Q: The target is a STAS domain-containing protein from Nocardiaceae.

Target sequence: MSRAESKGRVLAERDPGSMSNPVVAVVAEHTEQDLRIVTVRGTLDLSSSIHLAPVDTSVRAVLLDLRDVDFLSSAGIAALIRVRNDVPPHTPLVAVADHQEVVRPFELSGLDRLIPVVPDLETGRRRVE

Starting nanobody: DVQLVESGGGLVQPGGSLRLSCAASGFTSSIIVMGWFRQAPGKEREFIGSIFIGVDYIFYAVSEKGRFTISRDNSKNTLYLQMNSLRPEDTAVYYCAADTEDSDDLWDYWGQGTLVTVSS

In silico complex, binder last:
Amino acid sequence: MSRAESKGRVLAERDPGSMSNPVVAVVAEHTEQDLRIVTVRGTLDLSSSIHLAPVDTSVRAVLLDLRDVDFLSSAGIAALIRVRNDVPPHTPLVAVADHQEVVRPFELSGLDRLIPVVPDLETGRRRVE
Amino acid sequence: DVQLVESGGGLVQPGGSLRLSCAASGFTSSIIVMGWFRQAPGKEREFIGSIFIGVDYIFYAVSEKGRFTISRDNSKNTLYLQMNSLRPEDTAVYYCAADTEDSDDLWDYWGQGTLVTVSS
């Protein structure tokens, strides 16, 4: 008889031997003329933060390349919502993701309506032209 | 034990209203997001909407715009779904789901569901 309110394992007690090595997403930025490309690698979870360089009127659009994100938790989704809030409301922000570890959380949380998702950078560039 | 318990379902006539509740208890980590889903007989589970706690973001599926309202009572860790102008096609089992800051997957926790029947 399974417990219907639980999915999978209840998370194990935190490993007391873990030495505060938080998993941190690696963020890199580069600019193609007026297009800012922000590449995120690693895990977007509880300890993650995404800090962007200021996005002023010289930035036409932001592409958020998530293709190298290997795990996206609900805390990571909250961090992405903060990124949307940090980018001016009239500046396009589009996410690039091509695998289910990212695409599925976007769809299930509804984040794809706040930050549209495209499968590759070229599609993203065309979308924000 | 971690529990999400839905209540408020029942029989209602077309055009009527119902308010569903989902009580969360036993969580040792902070809840980051709560959401509502439904599953009609013979259909796949359908997302209705969600609320991300702490960033004040509520999101609704396009199909339910205007008729359904999600809200939360912060002091009681309770999620609500107000459903108005109900139609027979809204007949379904309604599920509450949640994730915590420690969750490994999206929508790790689910309630047992509450049945809503819309018929004359």

A: All structures and outcomes here are computed predictions, untested by experiment.

Q: What does Asp99→Leu/Ser103→Gly do in the binder's CDR3?

A: Asp99 sits against the target's Ser74 and hydrogen-bonds to it, while Ser103 grazes target Phe71 and Ser73. The design ranks lower than the start, which remains the running best. No reliable binding pose emerges. Leucine's side chain cannot make the hydrogen bond and glycine may loosen the loop, so either could be responsible.

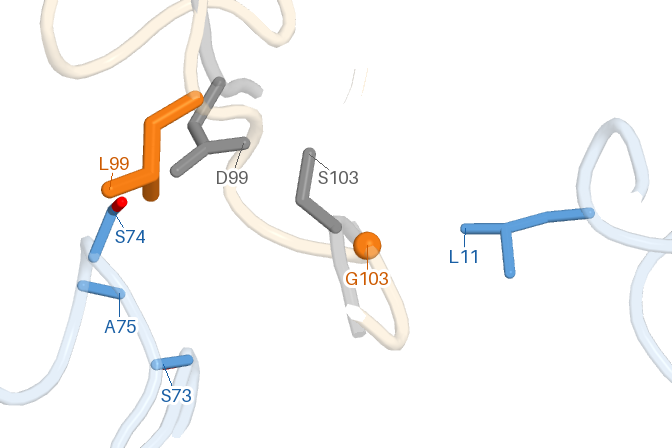
Asp99→Leu/Ser103→Gly, with old side chains in gray, new ones in orange, and target residues including Ser73 and Ser74 in blue. Throughout, dashed lines are the polar contacts of just the one model drawn; a bond that most other predictions lack is treated as absent in the text.

Q: What about Asp102→Tyr/Trp107→Glu/Asp108→Arg, in the same loop?

A: Trp107 rests on target Leu108 and hydrogen-bonds to its backbone. Asp102 and Asp108 only brush target Leu46 and Lys7, respectively. The combination is expected to hurt, and its placement is uncertain. Losing tryptophan is a plausible cause, since glutamate has neither its broad ring nor its hydrogen-bond donor, but the three changes cannot be separated.

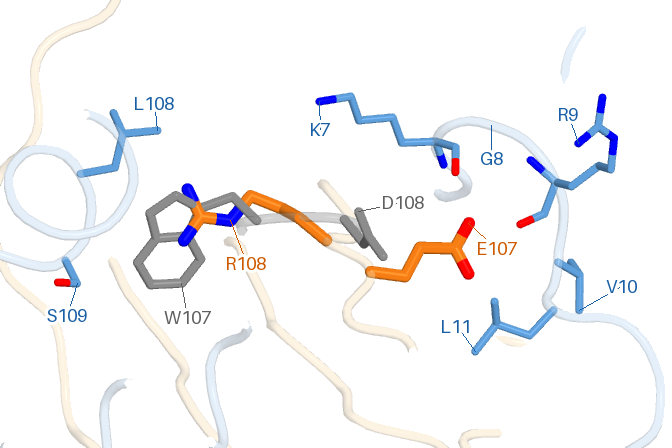
Trp107→Glu/Asp108→Arg with target Lys7, Leu108 and Ser109.

Q: How does Phe52→Leu/Phe59→Gln fare in CDR2?

A: Phe52 lies against the target's helical residues Ile77, Ile81 and Ser109, and Phe59 covers target Gly110. This design is a poorer predicted binder, with no dependable pose. Removing both rings probably leaves that largely nonpolar surface less well covered.

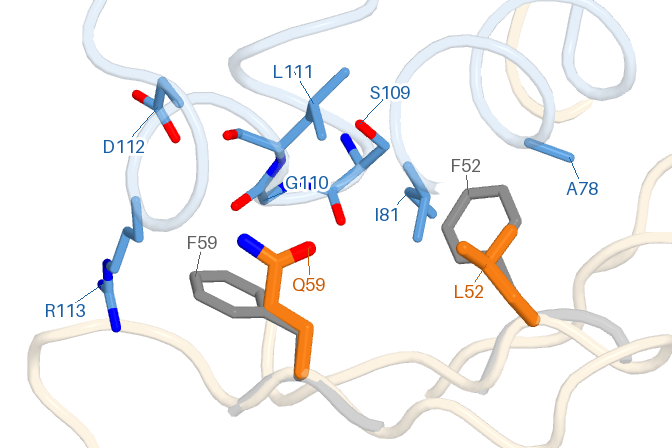
Phe52→Leu/Phe59→Gln beside target Ile81, Ser109 and Gly110.

Q: And Gly54→Asp/Asp99→Leu?

A: Gly54, in CDR2, has no consistent contact, while Asp99 has its hydrogen bond to target Ser74. The pair is predicted to be harmful, and the new contacts cannot be assigned. Both designs with Leu99 rank lower, which casts suspicion on losing that bond, though replacing a flexible glycine could also strain CDR2.

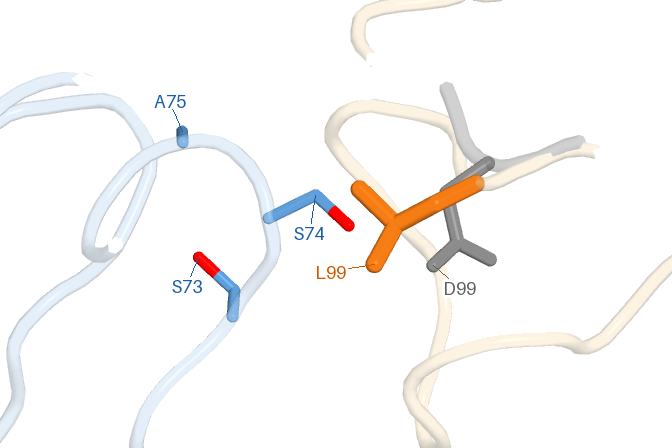
Asp99→Leu near target Ser73, Ser74 and Ala75.

Q: What happens with Ser50→Arg/Asp104→Asn?

A: Ser50, in CDR2, hydrogen-bonds to the backbone of target Ser109. Asp104, in CDR3, lightly touches target Leu11 and Phe71. These changes are predicted to diminish binding, so the start is still the running best. The pose is unresolved, but a long, charged arginine may fit poorly where a small serine sits close to the target.

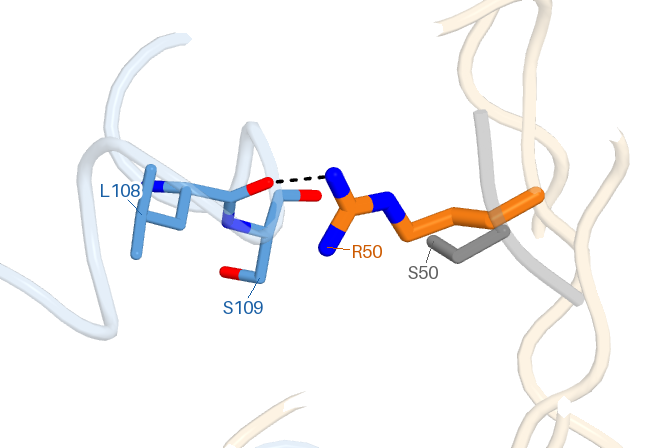
Ser50→Arg with target Leu108 and Ser109.

Q: What does Phe59→Thr/Asp105→Asn do?

A: Phe59 covers target Gly110, and Asp105, in CDR3, has no steady partner. This design ranks higher and becomes the running best. Thr59 still touches Gly110 and adds hydrogen bonds to the target backbone at Ser109 and Gly110, while Asn105 just reaches target Ser74. The binder shifts, and its Trp107 stops resting on target Leu108. The new bonds may explain the gain, although neither change appears alone.

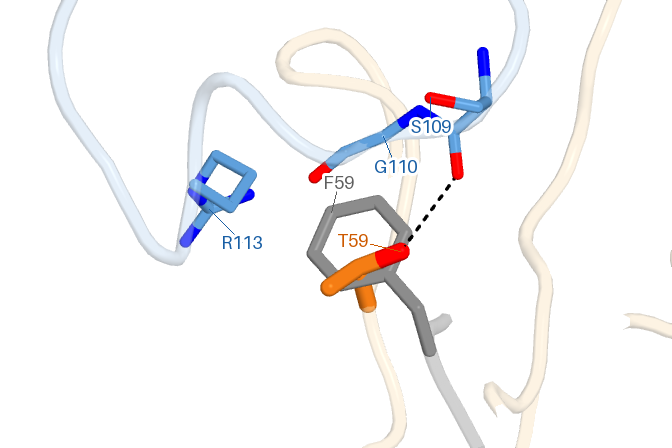
Phe59→Thr beside target Ser109, Gly110 and Arg113.

Q: From there, what about Val55→Asn/Leu106→Asn?

A: Val55, in CDR2, touches target Ile81. Leu106, in CDR3, nestles among target Ser74, Ile77, Pro105, Leu108 and Ser109. The design ranks far lower and has no trustworthy pose. Polar amides are costly to bury without hydrogen-bond partners, so they probably suit these greasy surroundings poorly.

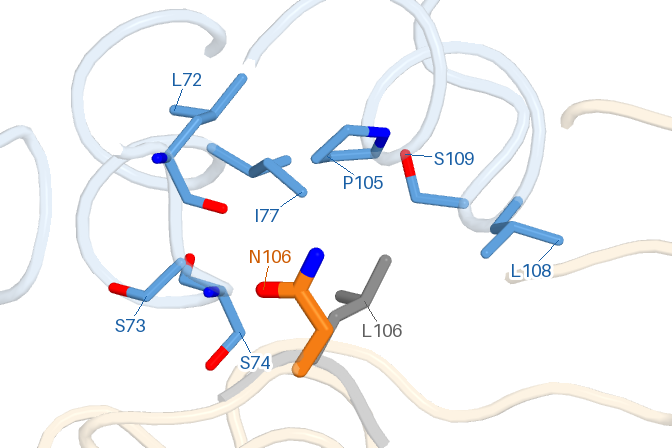
Leu106→Asn with target Ser74, Ile77, Pro105 and Leu108.

Q: How does Thr59→Phe/Asn105→Asp/Leu106→Phe compare?

A: Thr59 bonds to the target backbone at Ser109 and Gly110, Asn105 grazes target Ser74, and Leu106 occupies the patch just described. The combination is predicted to boost binding and is the new running best. Phe106 meets target Ser73, Ser74, Leu108 and Ser109, while Phe59 meets target Ile81, Ser109, Gly110 and Leu114. In the shifted pose, binder Phe52 reaches target Ala78, binder Glu101 hydrogen-bonds to target Ser47, and the binder's framework Phe47 leaves target Leu108 through Gly110.

Two of these changes restore starting residues, so Leu106→Phe alone accounts for the advantage over the start. Its larger ring may seat the binder more favorably.

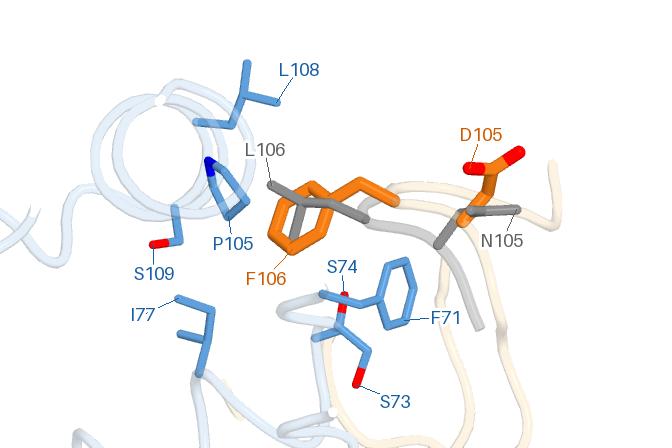
Asn105→Asp/Leu106→Phe with target Ser73, Ser74, Leu108 and Ser109.

Q: What comes of Tyr57→Phe/Asp99→Met?

A: Tyr57, in CDR2, leans on target Ile81 and Leu114, and Asp99 still bonds to target Ser74. The result is a much poorer predicted binder that cannot be placed reliably. Methionine gives up aspartate's polar contact, whereas phenylalanine keeps tyrosine's ring, so position 99 seems the likelier cause.

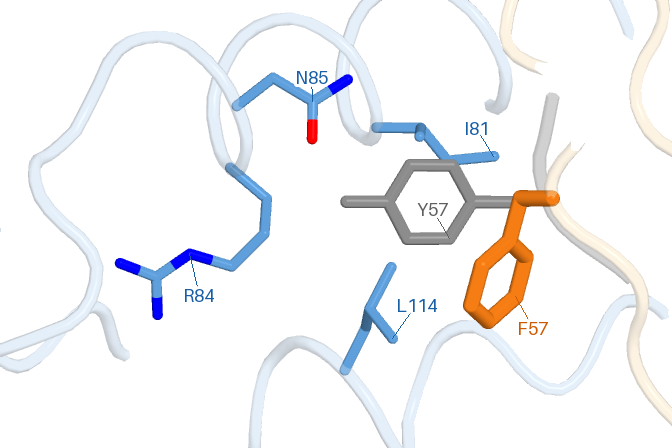
Tyr57→Phe near target Ile81, Asn85 and Leu114.

Q: And Phe52→Val/Asp104→Met/Phe106→Leu?

A: Phe52 contacts target Ile77, Ala78, Ile81 and Ser109, and Asp104 skims target Phe71. Phe106 lies against target Ser73, Ser74, Leu108 and Ser109. Together the changes are expected to hurt greatly, and no clear pose results. Shrinking two aromatic side chains probably leaves gaps at the interface, while methionine's part is unknown.

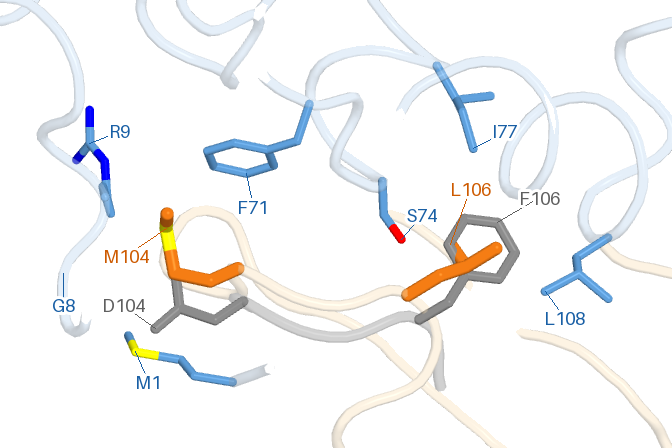
Asp104→Met/Phe106→Leu with target Phe71, Ser74, Ile77 and Leu108.

Q: What about Tyr57→Trp/Asp99→Tyr?

A: Tyr57 sits on target Ile81 and Leu114, with Asp99 bonded to target Ser74. This pair is predicted to diminish binding sharply, leaving the contacts undetermined. Both replacements are bulkier and may crowd the interface, and the carboxylate at position 99 is again missing.

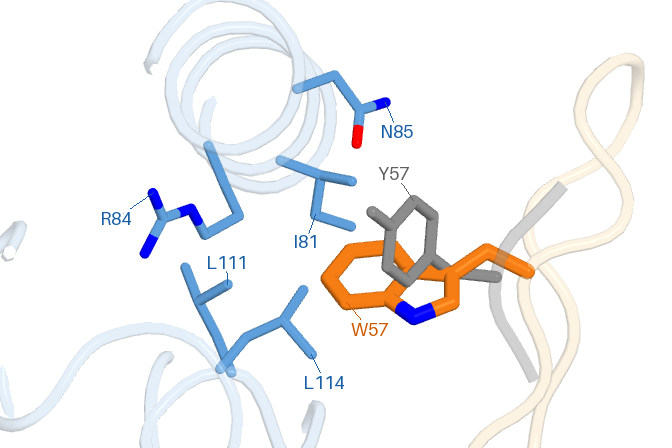
Tyr57→Trp beside target Ile81, Leu111 and Leu114.

Q: What does Tyr57→Phe do by itself?

A: It removes only the hydroxyl from the ring touching target Ile81 and Leu114. The change is predicted to be helpful and joins the running best. Phe57 keeps those contacts and adds target Gly110 and Leu111, suggesting that a fully nonpolar ring settles better into this patch. It also points to Asp99→Met as the harmful part of the earlier pair.

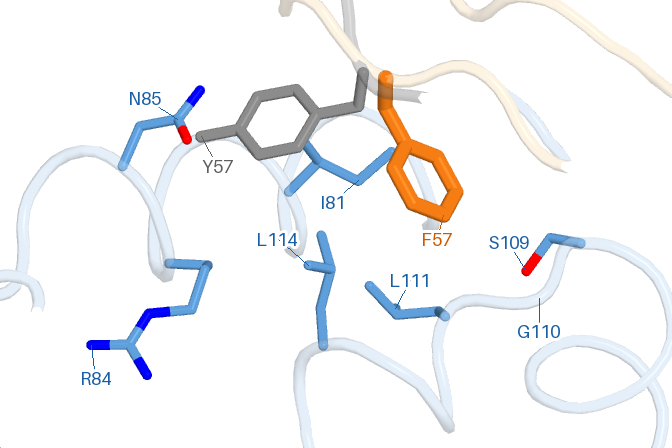
Tyr57→Phe with target Ile81, Gly110, Leu111 and Leu114.

Q: How does Ser50→Leu/Asp104→Tyr fare?

A: In the running best, Ser50 makes only glancing contact with target Ser109, as Asp104 does with target Phe71. The design is a better predicted binder, and both changes carry forward. Leu50 now presses against Ser109, and Tyr104 against Phe71, which lies in a target loop. The larger side chains probably fill loosely occupied space, though their separate contributions are unknown.

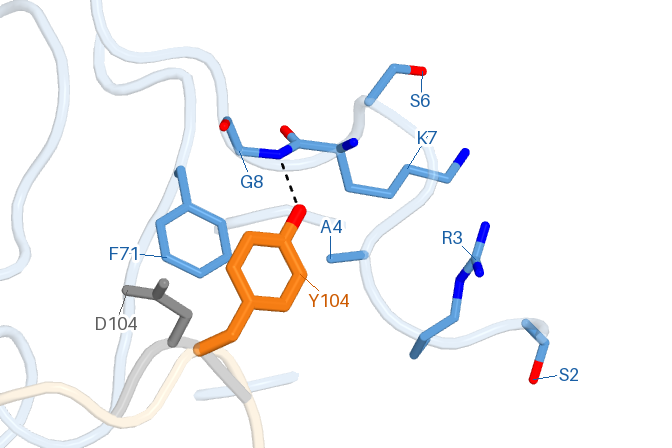
Asp104→Tyr with target Phe71 and N-terminal residues including Arg3 and Lys7.

Q: What happens with Glu101→Asn/Tyr104→Trp in CDR3?

A: Glu101 hydrogen-bonds to the backbone and side chain of target Ser47, and Tyr104 rests on target Phe71. This design ranks far lower than the running best, with no convincing pose. Shorter, neutral asparagine may fail to reach Ser47, or tryptophan may be too large beside Phe71.

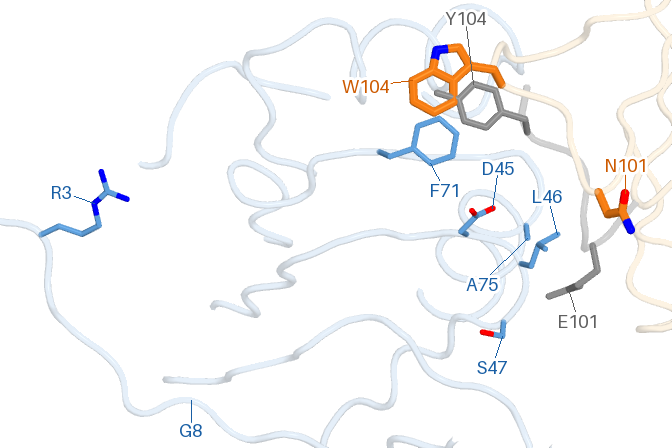
Glu101→Asn/Tyr104→Trp near target Leu46, Ser47 and Phe71.

Q: And Phe52→Leu by itself?

A: Phe52 now spans target Ser74, Ile77, Ala78, Ile81 and Ser109. The change is predicted to be very harmful, and the binder's placement becomes uncertain. Since leucine is also hydrophobic, the ring's size and flat shape appear to matter here. That fits the earlier designs carrying leucine or valine at this position.

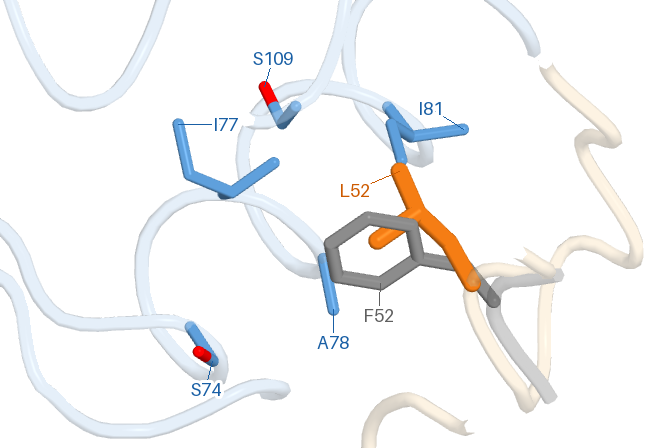
Phe52→Leu with target Ser74, Ile77, Ala78, Ile81 and Ser109.

Q: Which design is best overall?

A: It is the starting nanobody with Ser50→Leu/Tyr57→Phe/Asp104→Tyr/Leu106→Phe. It ranks far higher than the start, and its interface is predicted with confidence.

Final sequence: DVQLVESGGGLVQPGGSLRLSCAASGFTSSIIVMGWFRQAPGKEREFIGLIFIGVDFIFYAVSEKGRFTISRDNSKNTLYLQMNSLRPEDTAVYYCAADTEDSYDFWDYWGQGTLVTVSS

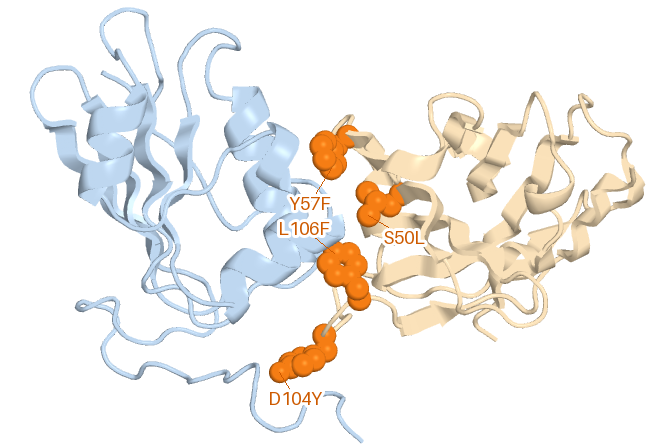
The whole final complex, with the target in pale blue, the binder in pale orange, and side chains that differ from the start as orange spheres.

Q: What does this target want from a binder?

A: The predictions favor aromatic and nonpolar side chains over its helices. In CDR2, that means Phe52 against target Ile77, Ala78 and Ile81, and Phe57 against target Ile81 and Leu114, with binder Val55 alongside. Position 59 covers target Gly110 with phenylalanine, though a hydrogen-bonding threonine also appears in an improved design. In CDR3, phenylalanine is favored over leucine at 106, where its steady contact in the final design is target Ser74. Leu50 and Tyr104 are favored as a pair, meeting target Ser109 and Phe71.

The predictions also favor keeping the acidic residues that supply hydrogen bonds: Asp99 to target Ser74, and Glu101 to target Ser47. Every design replacing either ranks lower, though always with another change present. The clearest thing to avoid is a smaller aliphatic side chain in place of Phe52. Combined changes also argue, less directly, against arginine at 50, asparagine at 55 and 106, and glutamate at 107.